# Fitting a helical minibinder to anhydro-N-acetylmuramic acid kinase

How does a small protein cover a surface where oily and aromatic side chains lie next to charged ones? Burying the first kind is favorable, but stripping water from the second carries a cost unless a partner replaces it. That was the problem posed by this site on anhydro-N-acetylmuramic acid kinase from Eubacteriales.

The target sequence, possibly one domain of the enzyme: MTKRLLIREITPDDVDALYRIYGDERVTRYIPGLQKDPEEERRLTKAYIESAYAFYGFGLWVVLERSTGRLIGRVGLTPRQMGDCCVLELGYVIDAGCWRQGYAAEACEAAIRYAREELDCGELNAFIRVGNTASIALAEKLGFRYFDRWEQDGFQFVWYVKDLCDTLYNME

The starting binder, 81 residues with two helices facing the target: GKTAEEILEERLKKMEEGLKKFLKLKEEIIERFKKENGDDEEELKKNKAGIGVYEIIFKPAPEMIPFVLRLIEKKLEREKQ

Structure prediction before any mutation:
């Protein structure tokens, strides 16, 4: 799928590897964690596979490092209800041990390309917890621009938007 | 072969069935969480956030219906070529 990454749909067998990634508090500081019981997480994952992928044809995929076959994260596109409208959200998580190697950018660029080319989507959205400066910096690098603040369930977010019809500048 | 509308109807029917199963699973997970952590509202909020990632998908917004139909139509057109 990319130079260094394989991006594919999750399977229930992938769930155990996610616990290594989400077990690092640096990863879960700004995003929801997994269920304490891995069997509950596998059941939720199975429900997701049978519904999200089956209905939409896209979703939150797993990211594998091609050279090792190691699962190092997730990236994908999720419908998100925003009051009376629905937007498409870009989301990702990368194993903390793999940070600062450009993997998050590489995975997100693949998901953005998919949204543009396969979904004919005109914009993508990112909802980033206030204080998550690394994710904010990545969003800006990818051409997302600050749009507004958003509060949900007591958590404060910054809302970034990328226009997928804009071809004036390269992201790098 | 099937029309895009027929495919969409099949997907919606499966999603409705999946929603019923999901809601039962959600109830079980929340019930067990409460037994382990009591009525700690902050911890329950975090647990629900993790479940909420999945729940949003089972209740497609009205705008997603024509969007998914368009994706099905696009795939069918590619298969004709």
């Amino acid at each position: 799928m990319t130079k260094r990454l394989l991006i594919r749909e999750i399977t229930p067998d992938d769930v155990d590897a996610l616990y290594r990634i989400y077990g690092d508090e640096r990863v879960t500081r700004y995003i929801p964690g997994l269920q304490k019981d891995p069997e509950e997480e596998r059941r939720l994952t199975k429900a997701y596979i049978e519904s999200a992928y089956a209905f939409y044809g896209f979703g939150l995929w797993v990211v594998l490092e091609r050279s090792t076959g190691r699962l190092i994260g997730r990236v994908g596109l999720t419908p998100r209800q925003m009051g009376d409208c629905c937007v498409l959200e870009l989301g990702y998580v990368i194993d903390a041990g793999c940070w600062r190697q450009g993997y998050a950018a590489e995975a997100c660029e693949a998901a953005i390309r998919y949204a543009r080319e396969e979904l004919d989507c005109g914009e993508l959205n990112a909802f980033i917890r206030v204080g998550n400066t690394a994710s904010i910096a990545l969003a800006e690098k990818l051409g997302f621009r600050y749009f507004d603040r958003w509060e949900q369930d007591g958590f404060q977010f910054v809302w970034y938007v990328k226009d997928l019809c804009d071809t004036l500048y390269n992201m790098e | 072969g099937k029309t895009a509308e027929e495919i969409l109807e099949e997907r919606l029917k499966k999603m409705e069935e999946g929603l019923k199963k999901f809601l039962k699973l959600k109830e079980e997970i929340i019930e067990r969480f409460k037994k382990e952590n009591g009525d700690d509202e902050e911890e329950l909020k975090k647990n629900k956030a993790g479940i909420g990632v999945y729940e949003i998908i089972f209740k497609p917004a009205p705008e997603m219906i024509p969007f998914v139909l368009r994706l099905i139509e696009k795939k069918l057109e590619r298969e004709k070529q």

All structures here were computer models, and all outcomes were predicted from them, not measured. A script chose the mutations, and each candidate was built on and compared with the incumbent, the best design so far.

## 1. N47I

We began on binder helix 2, where Asn47 hydrogen-bonded to the target's Gln35. Isoleucine was predicted to bind better, and this candidate became the incumbent. Ile47 held Gln35 through a backbone hydrogen bond, so a polar side chain seemed unnecessary. New salt bridges elsewhere, to target Lys36 and Asp37, may have contributed.

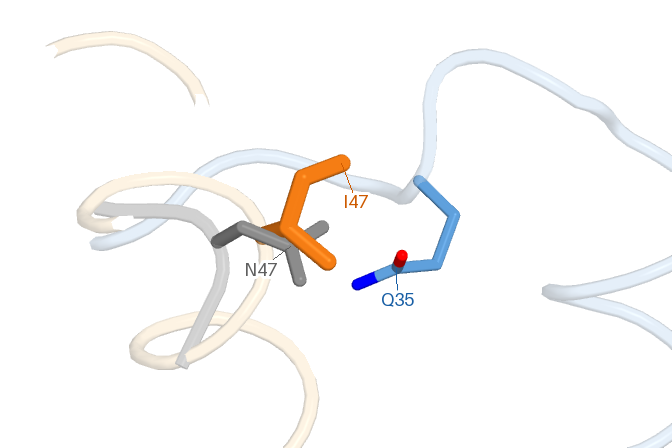
N47I beside target Gln35, with the old side chain gray, the new one orange and the target blue. In every panel, a dashed line is a polar contact in that particular model; some don't hold up in repeat predictions, and the text doesn't count them.

## 2. I57V and R70K

On helix 2, Ile57 lay against target Tyr48, Ala52, Tyr56 and Pro79, while binder Arg70 touched target Asp120 and hydrogen-bonded to the Leu119 backbone. The pair was predicted to be helpful and was carried forward. The smaller valine kept the same partners, and lysine touched both of arginine's without the hydrogen bond. These contacts did not explain the gain.

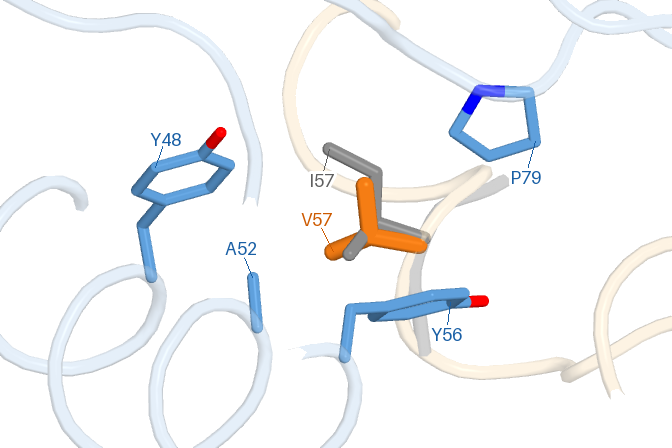
I57V among target Tyr48, Ala52, Tyr56 and Pro79.

## 3. Y54L and M64I

Binder Tyr54 hydrogen-bonded to target Glu41 and rested against Leu44 and Tyr48. Farther along helix 2, Met64 reached target Tyr56, Pro79, Cys86, Val87 and Leu88. This candidate was predicted to bind worse and was dropped. Leucine lost Glu41, and isoleucine kept only Tyr56 and Cys86. Either the missing hydroxyl or the shorter reach could have been responsible.

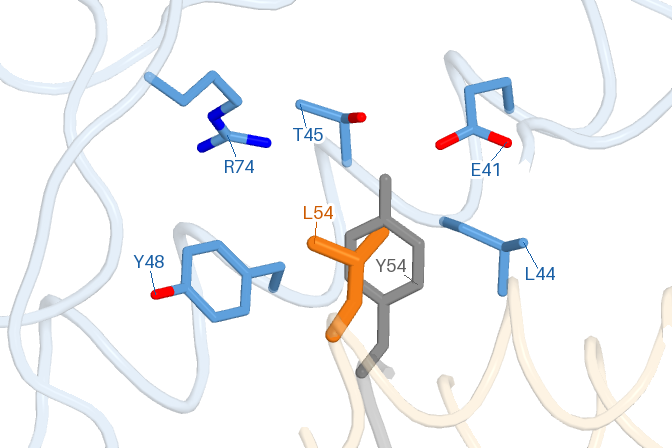
Y54L with target Glu41, Leu44, Thr45, Tyr48 and Arg74.

## 4. P60L and E63Y

Midway along helix 2, Pro60 touched target Phe55, and binder Glu63 touched target Cys85 and Cys86. Predicted binding hardly moved, so the incumbent stayed. Leucine met target Pro79, Arg80, Gln81 and Cys86, while tyrosine kept both cysteines. Contacts came and went elsewhere, perhaps cancelling out.

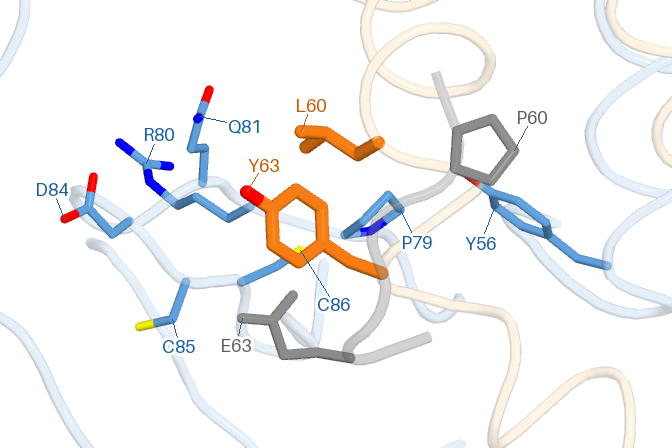
P60L and E63Y near target Pro79, Arg80, Gln81, Cys85 and Cys86.

## 5. G18N and E63Y

Gly18, on binder helix 1, only grazed target Ser51, and binder Glu63 still sat against the two cysteines. Together the mutations were predicted to be helpful, giving us a new incumbent. Asparagine hydrogen-bonded to the backbone of target Glu50, and tyrosine to target Gln81. Since E63Y had brought no gain alongside P60L, the asparagine was a tempting explanation, but neither mutation was tested alone.

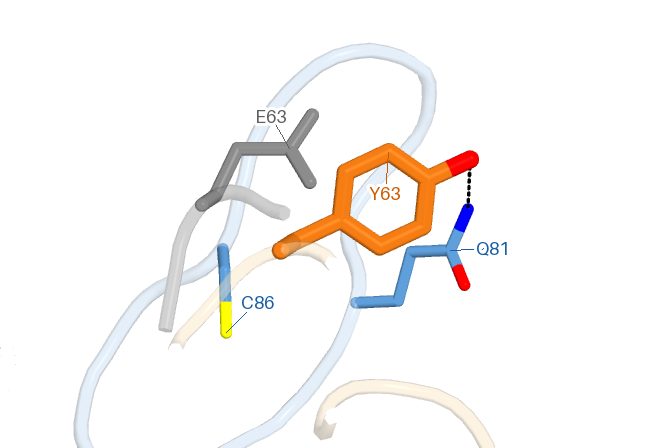
E63Y near target Gln81 and Cys86, with the old binder laid onto the new pose.

## 6. I51S

Ile51, on binder helix 2, leaned against target Leu44. With serine there, the design was predicted to bind far worse, and it was discarded. The model could no longer place the binder reliably. A small polar side chain probably could not supply the hydrophobic packing that isoleucine had provided.

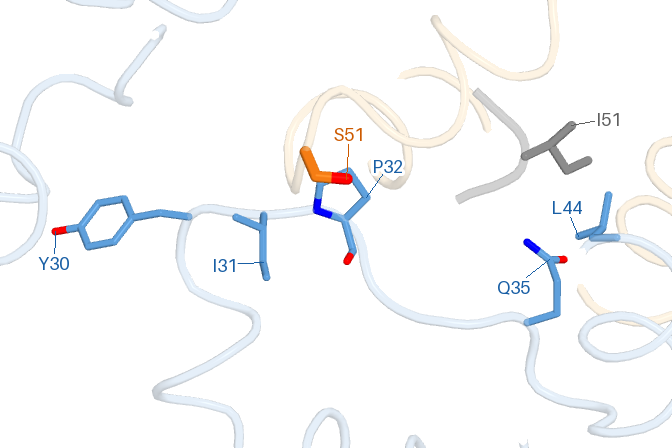
I51S laid onto the earlier design's pose, near target Tyr30, Ile31, Pro32, Gln35 and Leu44.

## 7. L8M and Y54M

Leu8, early in helix 1, touched target Phe55, while binder Tyr54 engaged target Glu41, Leu44 and Tyr48. The prediction was for much worse binding, and the incumbent held. The binder shifted: its Met8 had no stable partner, and its Met54 lay against target Phe55 and Tyr56. Removing the tyrosine may have released an anchor, although L8M could have shared the blame.

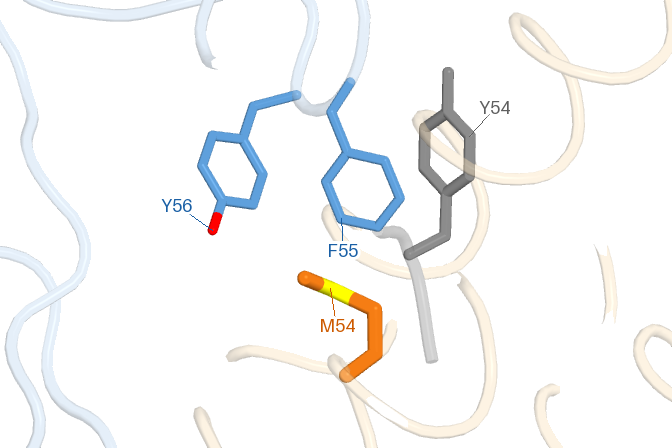
Y54M with target Phe55 and Tyr56, the old binder laid onto the new pose.

## 8. I47L and A61I

Binder Ile47 made a backbone hydrogen bond to target Gln35. Ala61, also on helix 2, made one to target Tyr56 and touched Phe55. The mutations were predicted to be harmless, but were not kept. Leucine preserved the Gln35 bond, as suited a backbone interaction. Isoleucine lost the Tyr56 bond and found no partner beyond Phe55, so its bulk apparently added little.

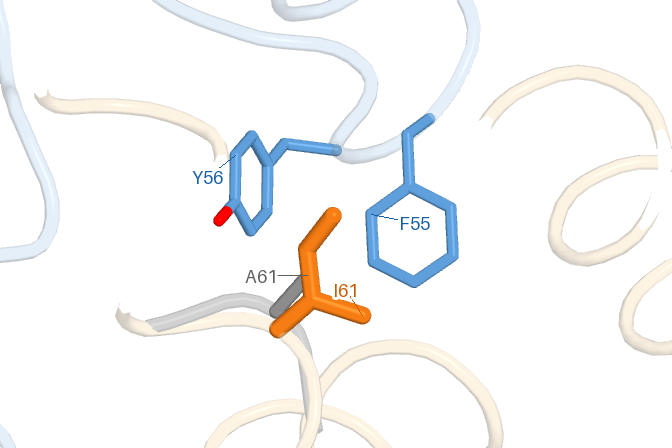
A61I beside target Phe55 and Tyr56.

## 9. L12Y and F22Y

On helix 1, Leu12 and Phe22 contacted target Phe55 and Leu44, respectively. Two tyrosines were predicted to be very harmful and were rejected. The first still reached Phe55, but the second only brushed Leu44, and contacts along helix 2 rearranged. Added bulk or a poorly accommodated hydroxyl may have disturbed the fit.

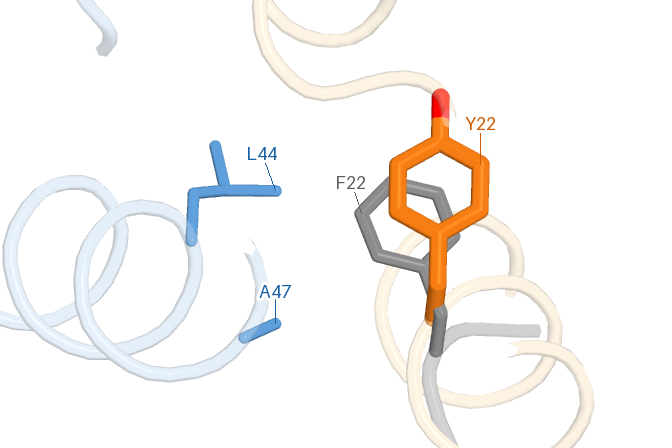
F22Y near target Leu44 and Ala47.

## 10. L25Y and I29Y

Farther down helix 1, Leu25 covered target Arg43 and Leu44, and binder Ile29 covered target Glu40 and Leu44. This candidate was predicted to bind about as well as the incumbent, which remained. Binder Tyr25 kept leucine's contacts and hydrogen-bonded to target Glu40, while the other tyrosine bonded to target Gln35 but left Leu44. A lost salt bridge between binder Glu28 and target Arg43 may have offset the new bonds.

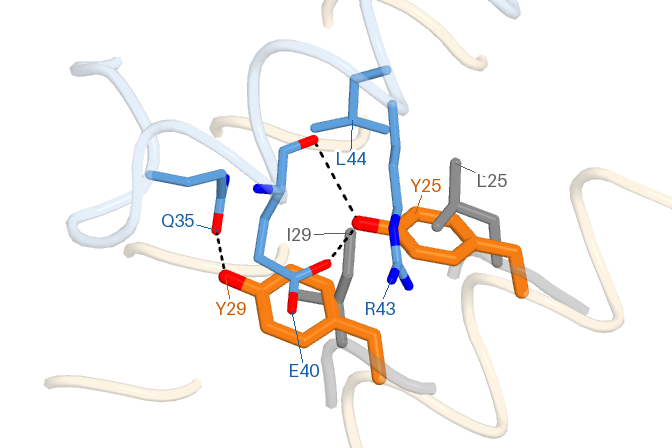
L25Y and I29Y with target Gln35, Glu40, Arg43 and Leu44.

## 11. R11V and Y54M

Arg11, on helix 1, lay against target Phe55 and hydrogen-bonded to its backbone, while binder Tyr54 held target Glu41. Predicted binding fell sharply, and neither mutation survived. Valine still touched Phe55, and methionine touched target Leu44 and Tyr48, but both hydrogen bonds vanished. Every replacement of Tyr54 had lost Glu41 and fared worse, which implicated that bond, though a second mutation was always present.

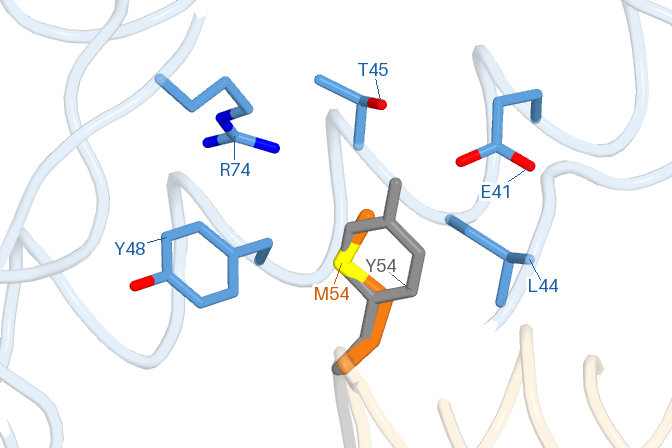
Y54M among target Glu41, Leu44, Thr45, Tyr48 and Arg74.

## 12. A61L and Y63L

Binder Ala61 contacted target Phe55 and Tyr56, and binder Tyr63 hydrogen-bonded to target Gln81. The leucines were predicted to be harmless, leaving the incumbent in place. The first kept only Phe55, and the second spread over target Gln81, Cys85 and Cys86. Broader packing may have compensated for the lost hydrogen bonds, or those bonds mattered little.

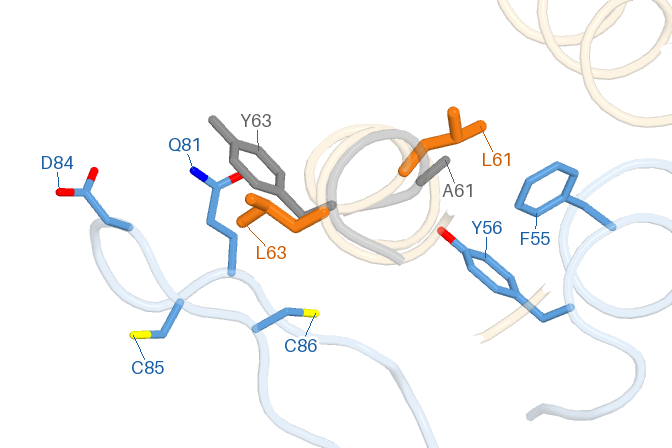
Y63L and A61L with target Phe55, Tyr56, Gln81, Asp84, Cys85 and Cys86.

## 13. L25R

Binder Leu25 sat against target Arg43 and Leu44. Arginine was predicted to be severely harmful and was set aside. No dependable binding arrangement emerged. Tyrosine had been tolerated here alongside I29Y, so size seemed a less likely cause than a positive charge placed beside another arginine and an oily leucine.

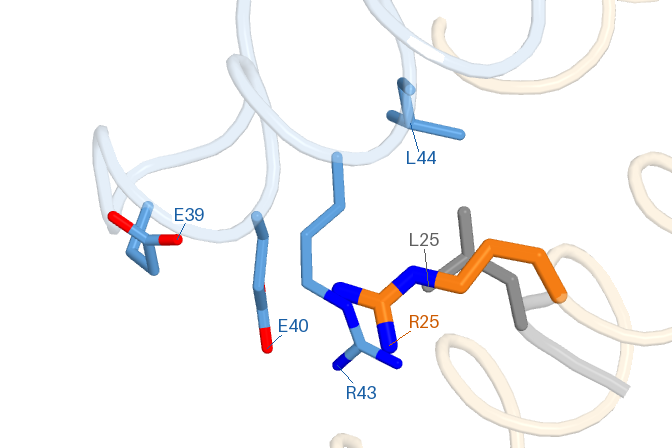
L25R laid onto the earlier design's pose, near target Glu39, Glu40, Arg43 and Leu44.

## 14. I51E

Here glutamate replaced binder Ile51, the neighbor of target Leu44. The candidate was predicted to bind far worse than the incumbent, which stood. As with serine, the binder's placement became uncertain. Two polar residues of different size had now failed, suggesting that this position needed hydrophobic character.

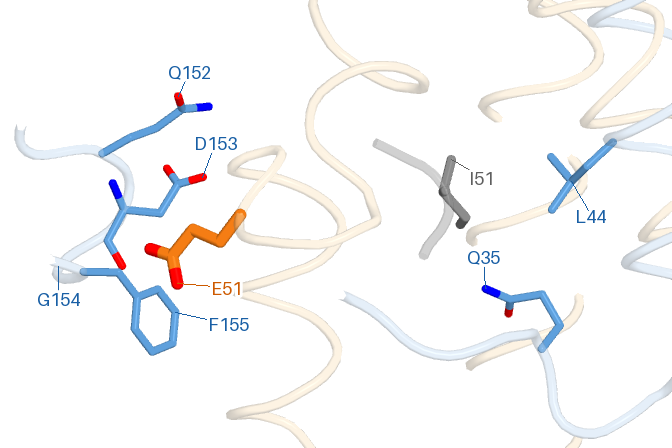
I51E laid onto the earlier design's pose, with target residues including Gln35, Leu44, Asp153 and Phe155.

## 15. P60A and L71Q

Binder Pro60 touched target Pro79, Arg80 and Cys86. Leu71, later in helix 2, touched target Phe58 and Leu119. Predicted binding was essentially unchanged, and the pair was not adopted. Alanine kept only Pro79, while glutamine met target Gly57 and Leu119. Some packing on target Leu44 also disappeared as contacts formed elsewhere, so the tolerance had no clear explanation.

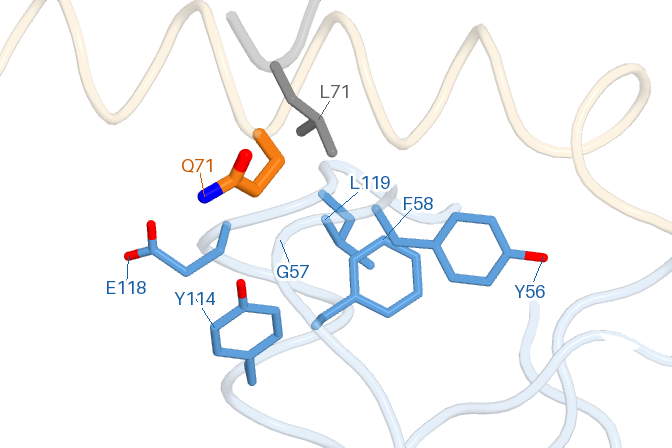
L71Q near target Tyr56, Gly57, Phe58, Tyr114, Glu118 and Leu119.

## What the target asked of a binder

The best design was candidate 5, carrying G18N, N47I, I57V, E63Y and R70K. It was predicted to bind far better than the start, with a confidently modelled interface.

Its sequence: GKTAEEILEERLKKMEENLKKFLKLKEEIIERFKKENGDDEEELKKIKAGIGVYEIVFKPAPYMIPFVLKLIEKKLEREKQ

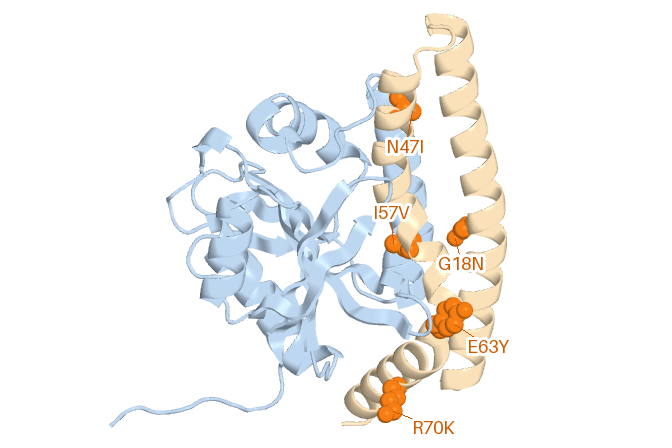
The final complex, with the target pale blue, the binder pale orange and side chains that differ from the start as orange spheres.

The predictions favored uncharged, largely hydrophobic cover for target Leu44, supplied by binder Phe22, Leu25, Ile29 and Ile51. They also favored binder Tyr54, whose ring joined that cluster while it hydrogen-bonded to target Glu41. A second cluster, around target Phe55 and Tyr56, used nonpolar binder residues 8, 12, 15, 64 and 68, with binder Arg11 bonding to the target backbone. Binder Glu28, Arg32, Lys74 and Arg78 supplied salt bridges, but were never mutated.

Binder positions 47, 60, 61, 63 and 71 appeared tolerant of the substitutions tried. The clearest things to avoid, according to the predictions, were a polar residue at 51 and arginine at 25. Paired mutations also argued against replacing Tyr54, or placing tyrosines at both 12 and 22.